# Fitting a nanobody to the helices of an anti-sigma factor antagonist

A helical surface poses a particular chemical problem. Most of its backbone hydrogen bonding is already spoken for, so a binder has to work largely with side chains. At this site on an anti-sigma factor antagonist from Clostridiaceae, those include greasy leucines, isoleucine, valine and methionine, mixed with serines, threonine and lysines. A partner must cover the nonpolar groups without cutting the polar ones off from water or another hydrogen-bonding partner.

Target sequence: MIIETYIQEHIKIVKISGEVNFENYREFGEGLMRSIKGSHNILLDLEGLTYLNSMGLSCIVKAYAFVKKDKRDFKLCALKEPIKKLFTITKLDKMIALYETLEDARSAYKK

Starting nanobody: EVQLVESGGGLVQAGGSLRLSCVASGITIKNRIMAWYRQPPGNERDWVATIIDEYTFYADSVKGRFTVSRDNAKNTLYLQMNSLEPEDTATYYCWDFDYEIWGQGTLVTVSS

Structure prediction before any mutation:
Amino acid sequence: MIIETYIQEHIKIVKISGEVNFENYREFGEGLMRSIKGSHNILLDLEGLTYLNSMGLSCIVKAYAFVKKDKRDFKLCALKEPIKKLFTITKLDKMIALYETLEDARSAYKK
Amino acid sequence: EVQLVESGGGLVQAGGSLRLSCVASGITIKNRIMAWYRQPPGNERDWVATIIDEYTFYADSVKGRFTVSRDNAKNTLYLQMNSLEPEDTATYYCWDFDYEIWGQGTLVTVSS
């Protein structure tokens, strides 16, 4: 799995590609926690994420909790249907803002 | 065999408190994704709360009144329910994400 970050219009976009599984979830969690450091609001772009297990889901929740405790916003976008189902089944979609597209999420950050 | 068993339900007056327990067997609950749901009479199951590792999330209708906690030593998930209202009357279920299993439920009845 690959984590790429860039800043656009004061938002830090964290793009995740590939699979998060039993063999790599620790590496994913550590990389994600490094990527959300700083002062920017966070947008996770999950367009490239093709598989996520419960361990990987917990890593995302940890990142969310960290960013929220730091009084920053944390949004997700572009979830493939199997990934989105994990959030709806756990009801995390009621707590973490999900958007269909990157553009929808960016629009939500505009004030 | 993985089993979840809820208990602690009963009849309580409005404004009262109850603590529900969910004892797990066949799995260790530490760090697992688990939830509480409730099914009011004649209605569908509604989400109440989710616990992921140490983080807890609540439905708006119960936020501030209900608290989820986990005792790893007793392999038990708890739901502390305070300031109960008649609308909280339901059968309460605990649920495990990975196994997608439910307990048999425990009935809570809140009288006015």

Residues are numbered sequentially along each chain, not by an antibody scheme. All structures here are computed, and every effect is judged from the modelled interface rather than measured. Each candidate is built from, and compared with, the best design so far, called the reference. Replacements are always in the nanobody.

## 1. Ile33Val + Phe57Leu

Together, Ile33Val + Phe57Leu are expected to hurt. Both shrink a hydrophobic side chain. In CDR1, Val33 still reaches the target's Ser54 but loses its Leu57. In CDR2, the new leucine keeps target Leu92 and Met95 while giving up Val61 and Tyr64.

Elsewhere, a salt bridge forms between binder Asp53 and target Lys62, and binder Trp47 leaves target Lys94. Reduced nonpolar coverage is a plausible cause, though the two replacements cannot be separated.

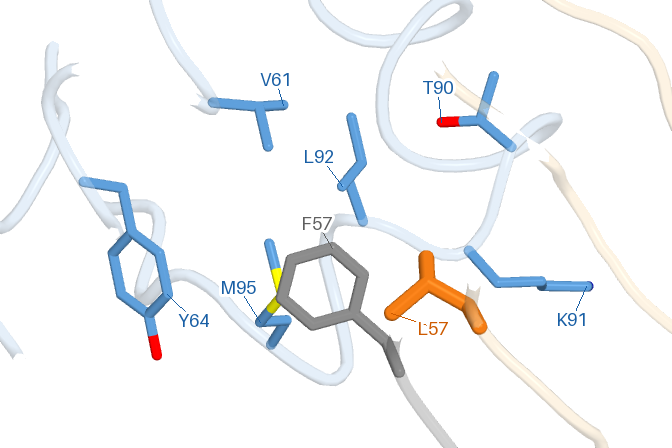
Phe57Leu near target Val61, Tyr64, Leu92 and Met95, with the old side chain gray, the new one orange and target residues blue. Each close-up shows one of several predicted models, with close polar atoms joined by dashes; the text follows the consensus of the predictions, so the two can differ.

## 2. Ile52Val

Ile52Val is predicted to be advantageous. This CDR2 residue rests against the target's Ser58, Val61 and Leu92 both before and after, so the contacts do not explain the gain. Valine keeps the branched, nonpolar character with one carbon fewer and may simply fit more comfortably. This candidate becomes the reference.

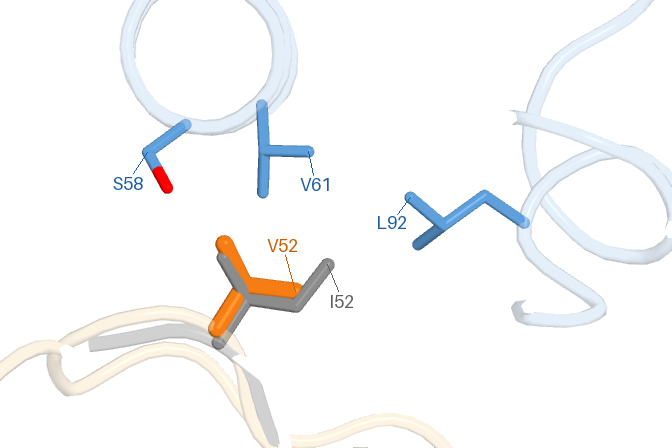
Ile52Val beside target Ser58, Val61 and Leu92.

## 3. Val52Ile + Phe97Asn

The pair Val52Ile + Phe97Asn is predicted to be severely damaging, and the nanobody can no longer be placed with confidence. In the reference, Phe97 of CDR3 lies against the target's Ser54, Leu86, Ile89 and Thr90.

Restoring Ile52 makes this the starting design with only Phe97Asn added. Since the start does have a defined interface, the evidence points to asparagine, probably too small and polar to stand in for the ring.

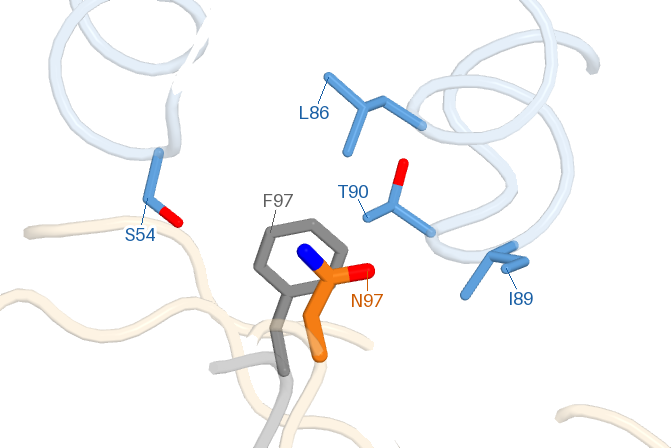
Phe97Asn with target Ser54, Leu86, Ile89 and Thr90.

## 4. Tyr55Asp

Tyr55Asp is expected to hurt. The CDR2 tyrosine covers target Val61, Lys62 and Ala65, whereas aspartate only grazes the last two. A nearby lysine might look inviting for an acid, but no salt bridge appears. Binder Trp95 gains contact with target Ile89, which apparently cannot make up for trading nonpolar cover for a charge.

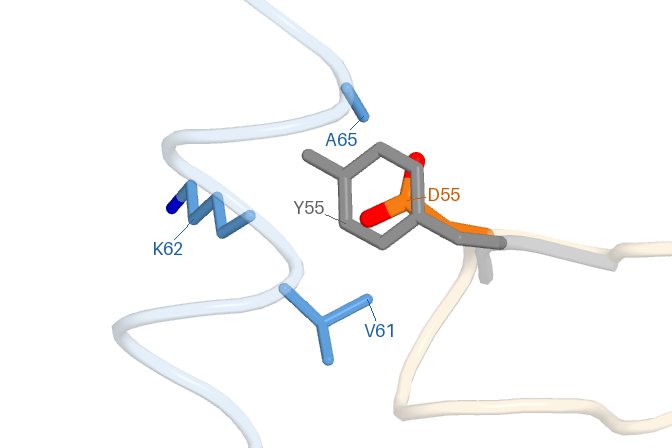
Tyr55Asp next to target Val61, Lys62 and Ala65.

## 5. Tyr55Gly + Phe97Met

Combining Tyr55Gly + Phe97Met is predicted to be highly damaging, leaving no reliable model of the complex. Glycine removes the side chain that lay over target Val61, Lys62 and Ala65. Methionine remains hydrophobic, but offers a flexible chain where a rigid ring met target Leu86 and Ile89. Either change, or both, could be responsible.

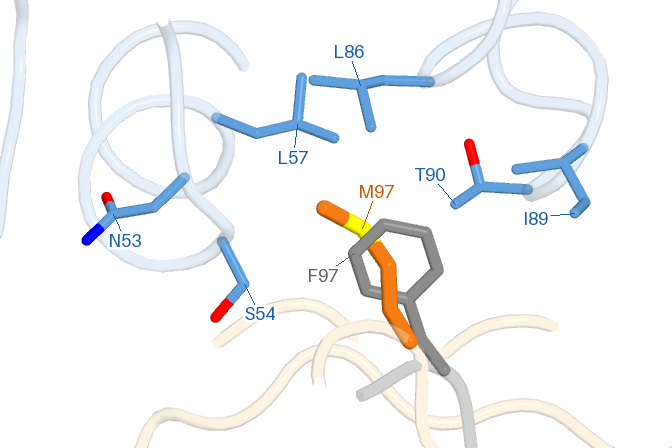
Phe97Met among target residues including Ser54, Leu86, Ile89 and Thr90.

## 6. Ile33Phe

Ile33Phe is expected to hurt badly. The nanobody settles differently, with position 33 moving from target Ser54 and Leu57 to Ser58 and Val61, which binder Val52 no longer touches. Binder Thr50 also loses its hydrogen bond to the backbone of target Thr90.

Binder Tyr37 takes over that bond, and binder Glu44 forms a salt bridge with target Lys91. These gains seem to be poor compensation for a ring that does not fit where isoleucine did.

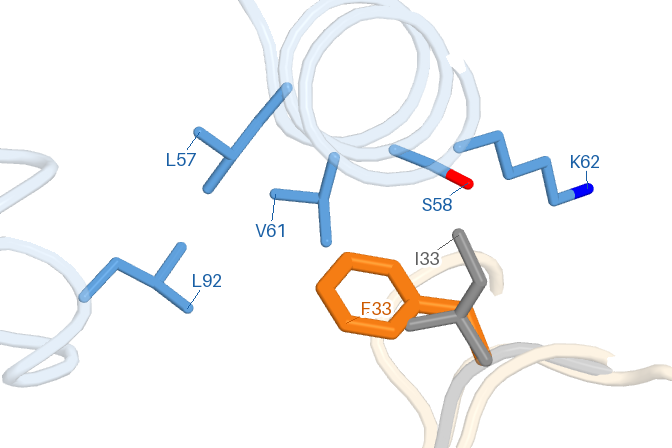
Ile33Phe near target Leu57, Ser58 and Val61, with the old binder laid onto the new pose.

## 7. Thr50Tyr

Thr50Tyr is predicted to be damaging. At this CDR2 position, tyrosine preserves the hydrogen bond to the target's Thr90 backbone and adds contact with its Leu92 and Met95. However, the nanobody repositions: its Ile33 slides from target Ser54 and Leu57 to Ser58 and Val61, and its Val52 leaves Ser58.

Despite a new backbone hydrogen bond between binder Asn31 and target Lys62, making room for the larger residue appears to cost more than it earns.

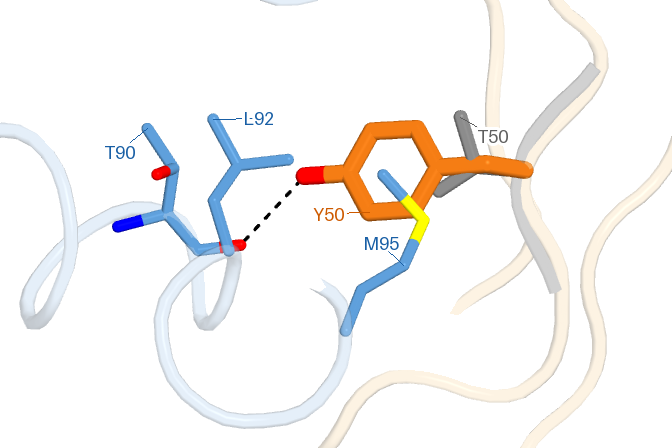
Thr50Tyr with target Thr90, Leu92 and Met95, the old binder overlaid on the new pose.

## 8. Ile33Leu

With Ile33Leu, the prediction is severe damage. Much as with phenylalanine, the nanobody moves and residue 33 lands on target Ser58 and Val61. Binder Val52 gives these up for target Lys62, binder Tyr55 reaches target Lys69, and the bond to the target's Thr90 backbone passes from binder Thr50 to Tyr37.

Leucine and isoleucine are isomers, so size alone cannot be the issue. Isoleucine's branch next to the backbone probably gives it the shape this spot needs.

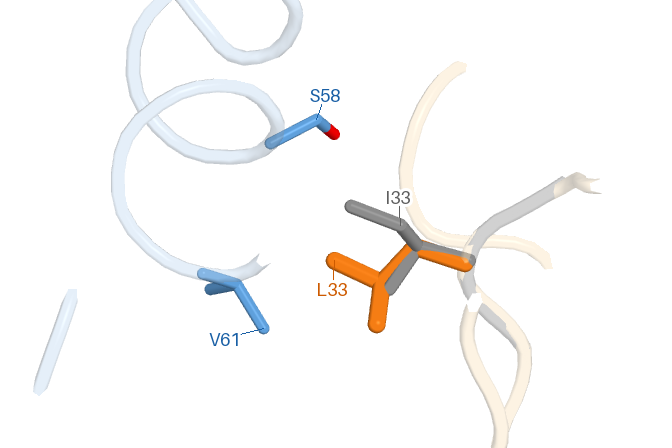
Ile33Leu beside target Ser58 and Val61, with the old binder superimposed on the new pose.

## 9. Thr50His

Thr50His is expected to hurt greatly, and no dependable binding arrangement emerges. Histidine can form hydrogen bonds, but its ring holds the polar atoms farther out than threonine's hydroxyl. Taken with the tyrosine result, this suggests that the approach to the target's Thr90 backbone suits a compact side chain.

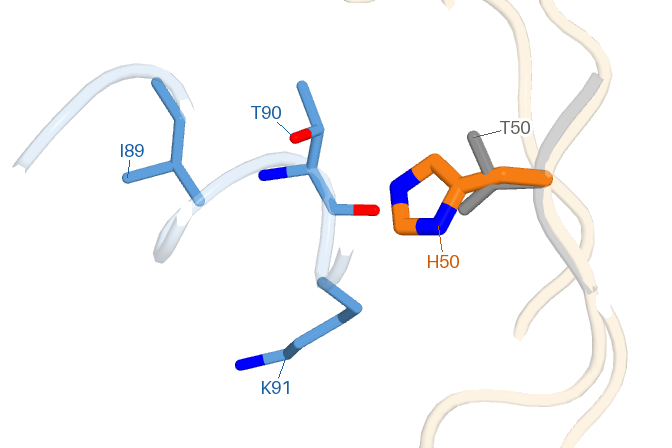
Thr50His near target Ile89, Thr90 and Lys91, with the variant laid onto the earlier design's pose.

## 10. Ile33Arg

Ile33Arg is predicted to be very damaging, with the nanobody's position left uncertain. A long, charged side chain replaces the compact hydrocarbon that met target Ser54 and Leu57. Neither can offer arginine a countercharge, so both shape and chemistry probably work against it.

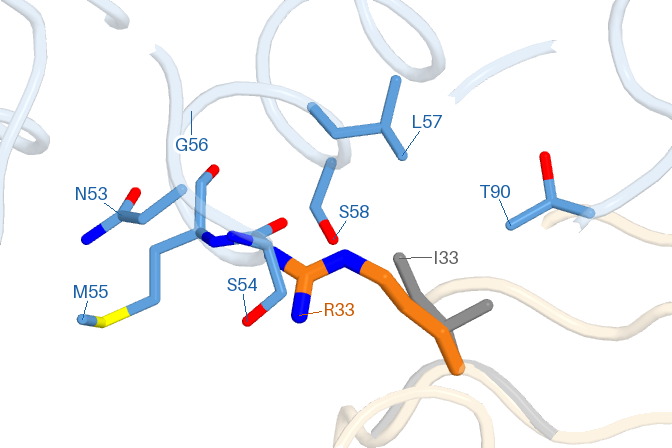
Ile33Arg near target Ser54, Leu57, Ser58 and Thr90, with the variant overlaid on the earlier design's pose.

## 11. Asp53Asn + Phe57Tyr

Asp53Asn + Phe57Tyr is expected to help. Tyr57 keeps hold of target Leu92 and Met95, exchanges Val61 and Tyr64 for Thr90 and Lys91, and makes a hydrogen bond to the Thr90 backbone. Also in CDR2, Asn53 brushes target Ser58, where aspartate had no lasting contact. Binder Trp95 gains target Ile89, while binder Val52 loses target Leu92.

The new hydrogen bond is an attractive explanation, but removing the charge at binder position 53 may matter too. Both replacements enter the reference.

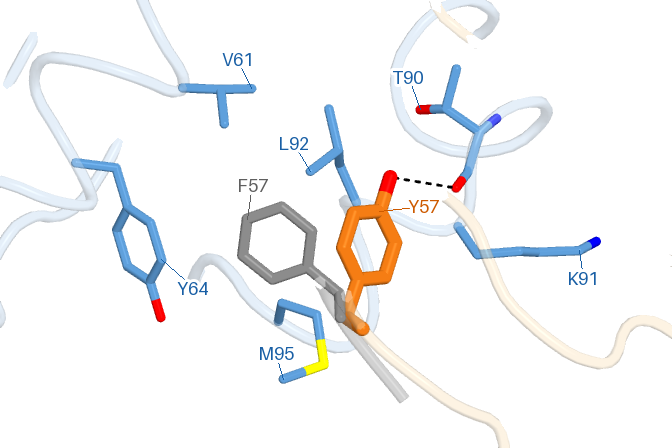
Phe57Tyr among target Val61, Tyr64, Thr90, Lys91, Leu92 and Met95.

## 12. Tyr57Leu + Asp98Thr

The prediction for Tyr57Leu + Asp98Thr is that the pair hurts. The binder's new leucine touches only target Leu92, losing the backbone hydrogen bond and the rest of tyrosine's coverage. In CDR3, Thr98 maintains aspartate's hydrogen bond to target Ser54.

Binder Ile33, Val52 and Phe97 pick up target Thr90, Leu92 and Leu57, respectively. The visible losses center on binder position 57, although a cost from Asp98Thr cannot be excluded.

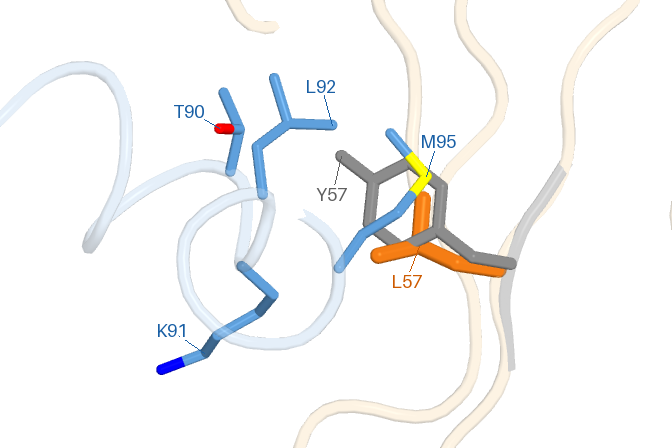
Tyr57Leu beside target Thr90, Lys91, Leu92 and Met95.

## 13. Tyr99Asp

Tyr99Asp is predicted to be tolerated, with essentially no change. Neither side chain at this CDR3 position makes a persistent contact with the target, which likely explains why so drastic a chemical swap matters so little. The reference keeps Tyr99.

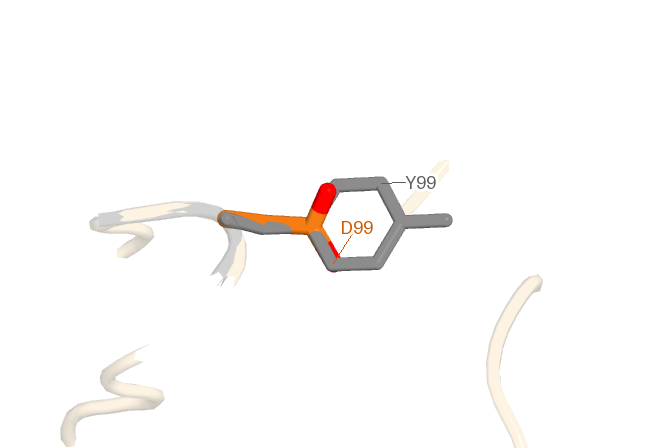
Tyr99Asp, with no target residue close enough to be drawn.

## 14. Phe97Tyr

Phe97Tyr is expected to do serious harm. The ring still meets target Ser54, Leu86, Ile89 and Thr90, so the contacts alone give no explanation. The added hydroxyl gains no hydrogen bond to the target, and it may be crowded or deprived of water in this largely nonpolar setting.

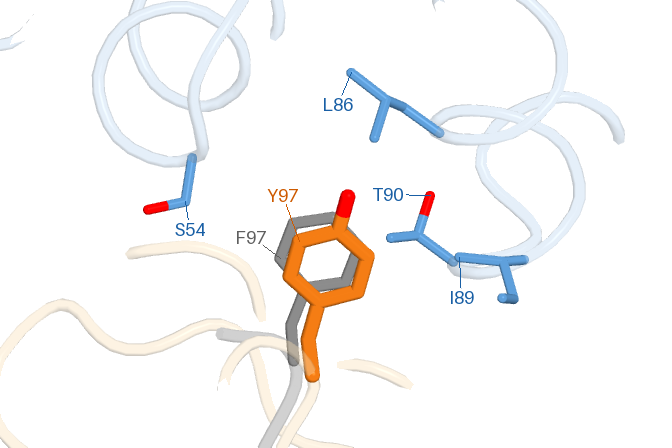
Phe97Tyr against target Ser54, Leu86, Ile89 and Thr90.

## 15. Asn53Phe

Asn53Phe is predicted to be damaging. Phenylalanine presses against target Ser58, which asparagine only skimmed, so more contact does not mean a better design here. A small polar serine probably offers little reward for a large hydrophobic ring.

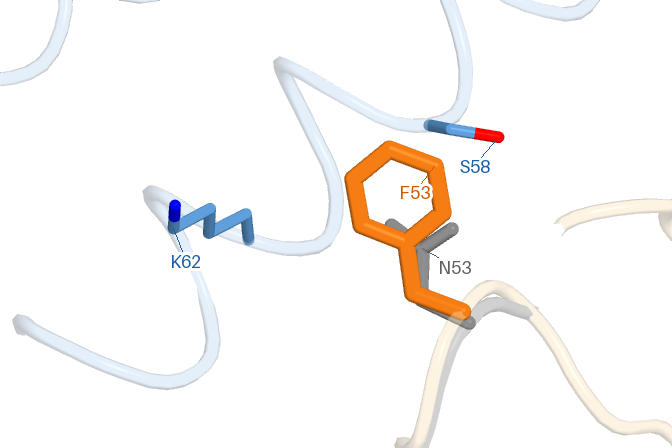
Asn53Phe near target Ser58 and Lys62.

## 16. Tyr55Asp

Applied to the current reference, Tyr55Asp is expected to hurt severely, and this time the complex cannot be modelled confidently. Binder Tyr55 now lies against target Val61, Tyr64 and Ala65, without its earlier contact to Lys62. These more uniformly nonpolar surroundings may be even less hospitable to an acid.

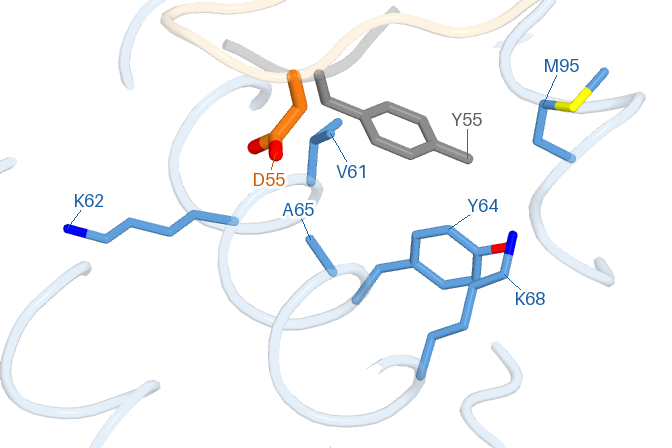
Tyr55Asp among target residues including Val61, Lys62, Tyr64 and Ala65.

## 17. Tyr55Val

Tyr55Val is predicted to be advantageous. Valine keeps contact with target Val61 and reaches Met95, while releasing Tyr64 and Ala65. Elsewhere, binder Phe97 loses touch with target Leu86.

Read alongside the aspartate candidates, this suggests that the position needs nonpolar character rather than an aromatic ring, and that a compact side chain nests well against valine and methionine. Val55 joins the reference.

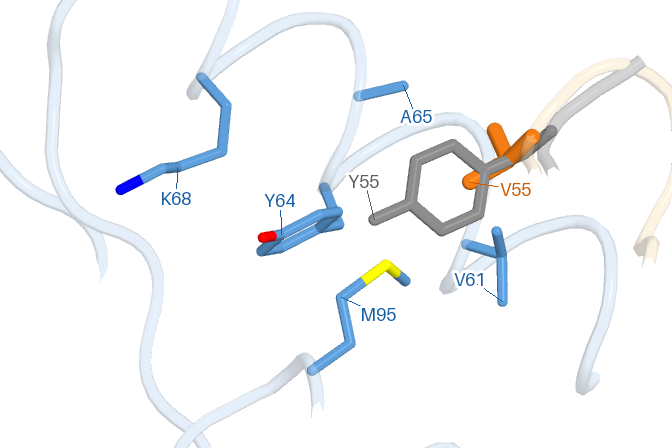
Tyr55Val with target Val61, Tyr64, Ala65, Lys68 and Met95.

## 18. Asn31Thr

Asn31Thr is predicted to be tolerated, making no clear difference. The CDR1 asparagine only just reaches target Ser58, and threonine has no consistent partner. That glancing contact appears to contribute little, and the reference stays as it is.

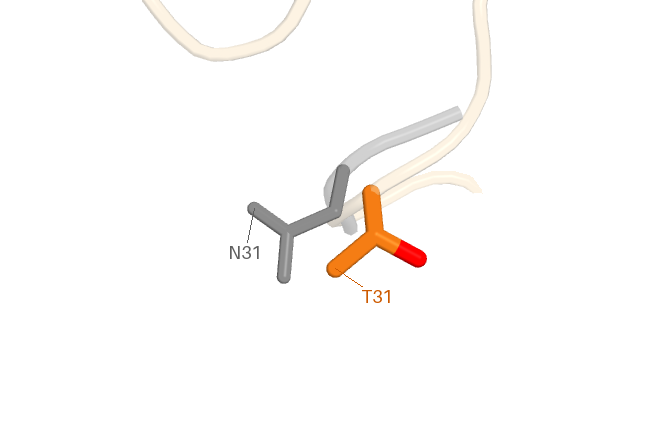
Asn31Thr, with no target residue near enough to show.

## The final design

The best design is candidate 17, which carries Ile52Val + Asp53Asn + Tyr55Val + Phe57Tyr, all in CDR2. It is predicted to be far better than the start, with a confidently modelled interface.

Final sequence: EVQLVESGGGLVQAGGSLRLSCVASGITIKNRIMAWYRQPPGNERDWVATIVNEVTYYADSVKGRFTVSRDNAKNTLYLQMNSLEPEDTATYYCWDFDYEIWGQGTLVTVSS

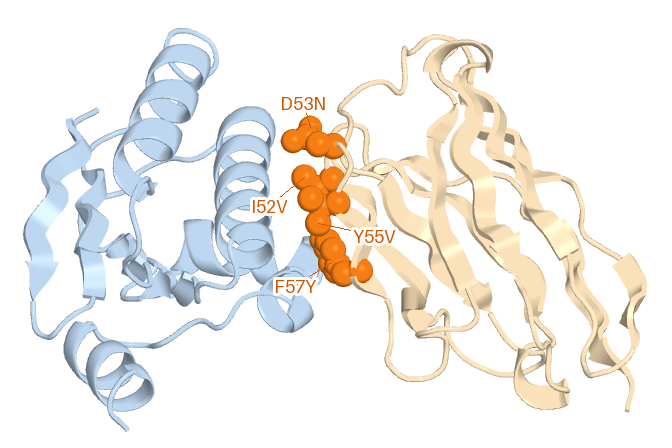
The whole final complex, with the target pale blue, the binder pale orange and side chains that differ from the start as orange spheres.

## What this target wants from a binder

The predictions favor closely fitted hydrophobic side chains. On the binder, these are isoleucine at 33 against target Ser54 and Leu57, valines at 52 and 55 around target Val61, and phenylalanine at 97 against target Ser54, Ile89 and Thr90. The binder's Trp95 covers target Ile89 and its framework Trp47 lies along target Lys91 and Lys94, though neither tryptophan is varied here.

The favored polar groups have specific partners. Binder Thr50 and Tyr57 both hydrogen-bond to the target's Thr90 backbone, with the tyrosine ring also covering target Lys91, Leu92 and Met95. Binder Asp98 bonds to target Ser54. Binder positions 31 and 99 appear more forgiving.

On the binder, the predictions argue against leucine, phenylalanine or arginine at 33, rings at 50, phenylalanine at 53, an acid at 55 and polar groups at 97. Leucine at 57 also looks unpromising, although it appears only in pairs. Above all, they favor side chains that fit the existing arrangement, since every candidate that gains contacts by repositioning the nanobody is expected to be worse.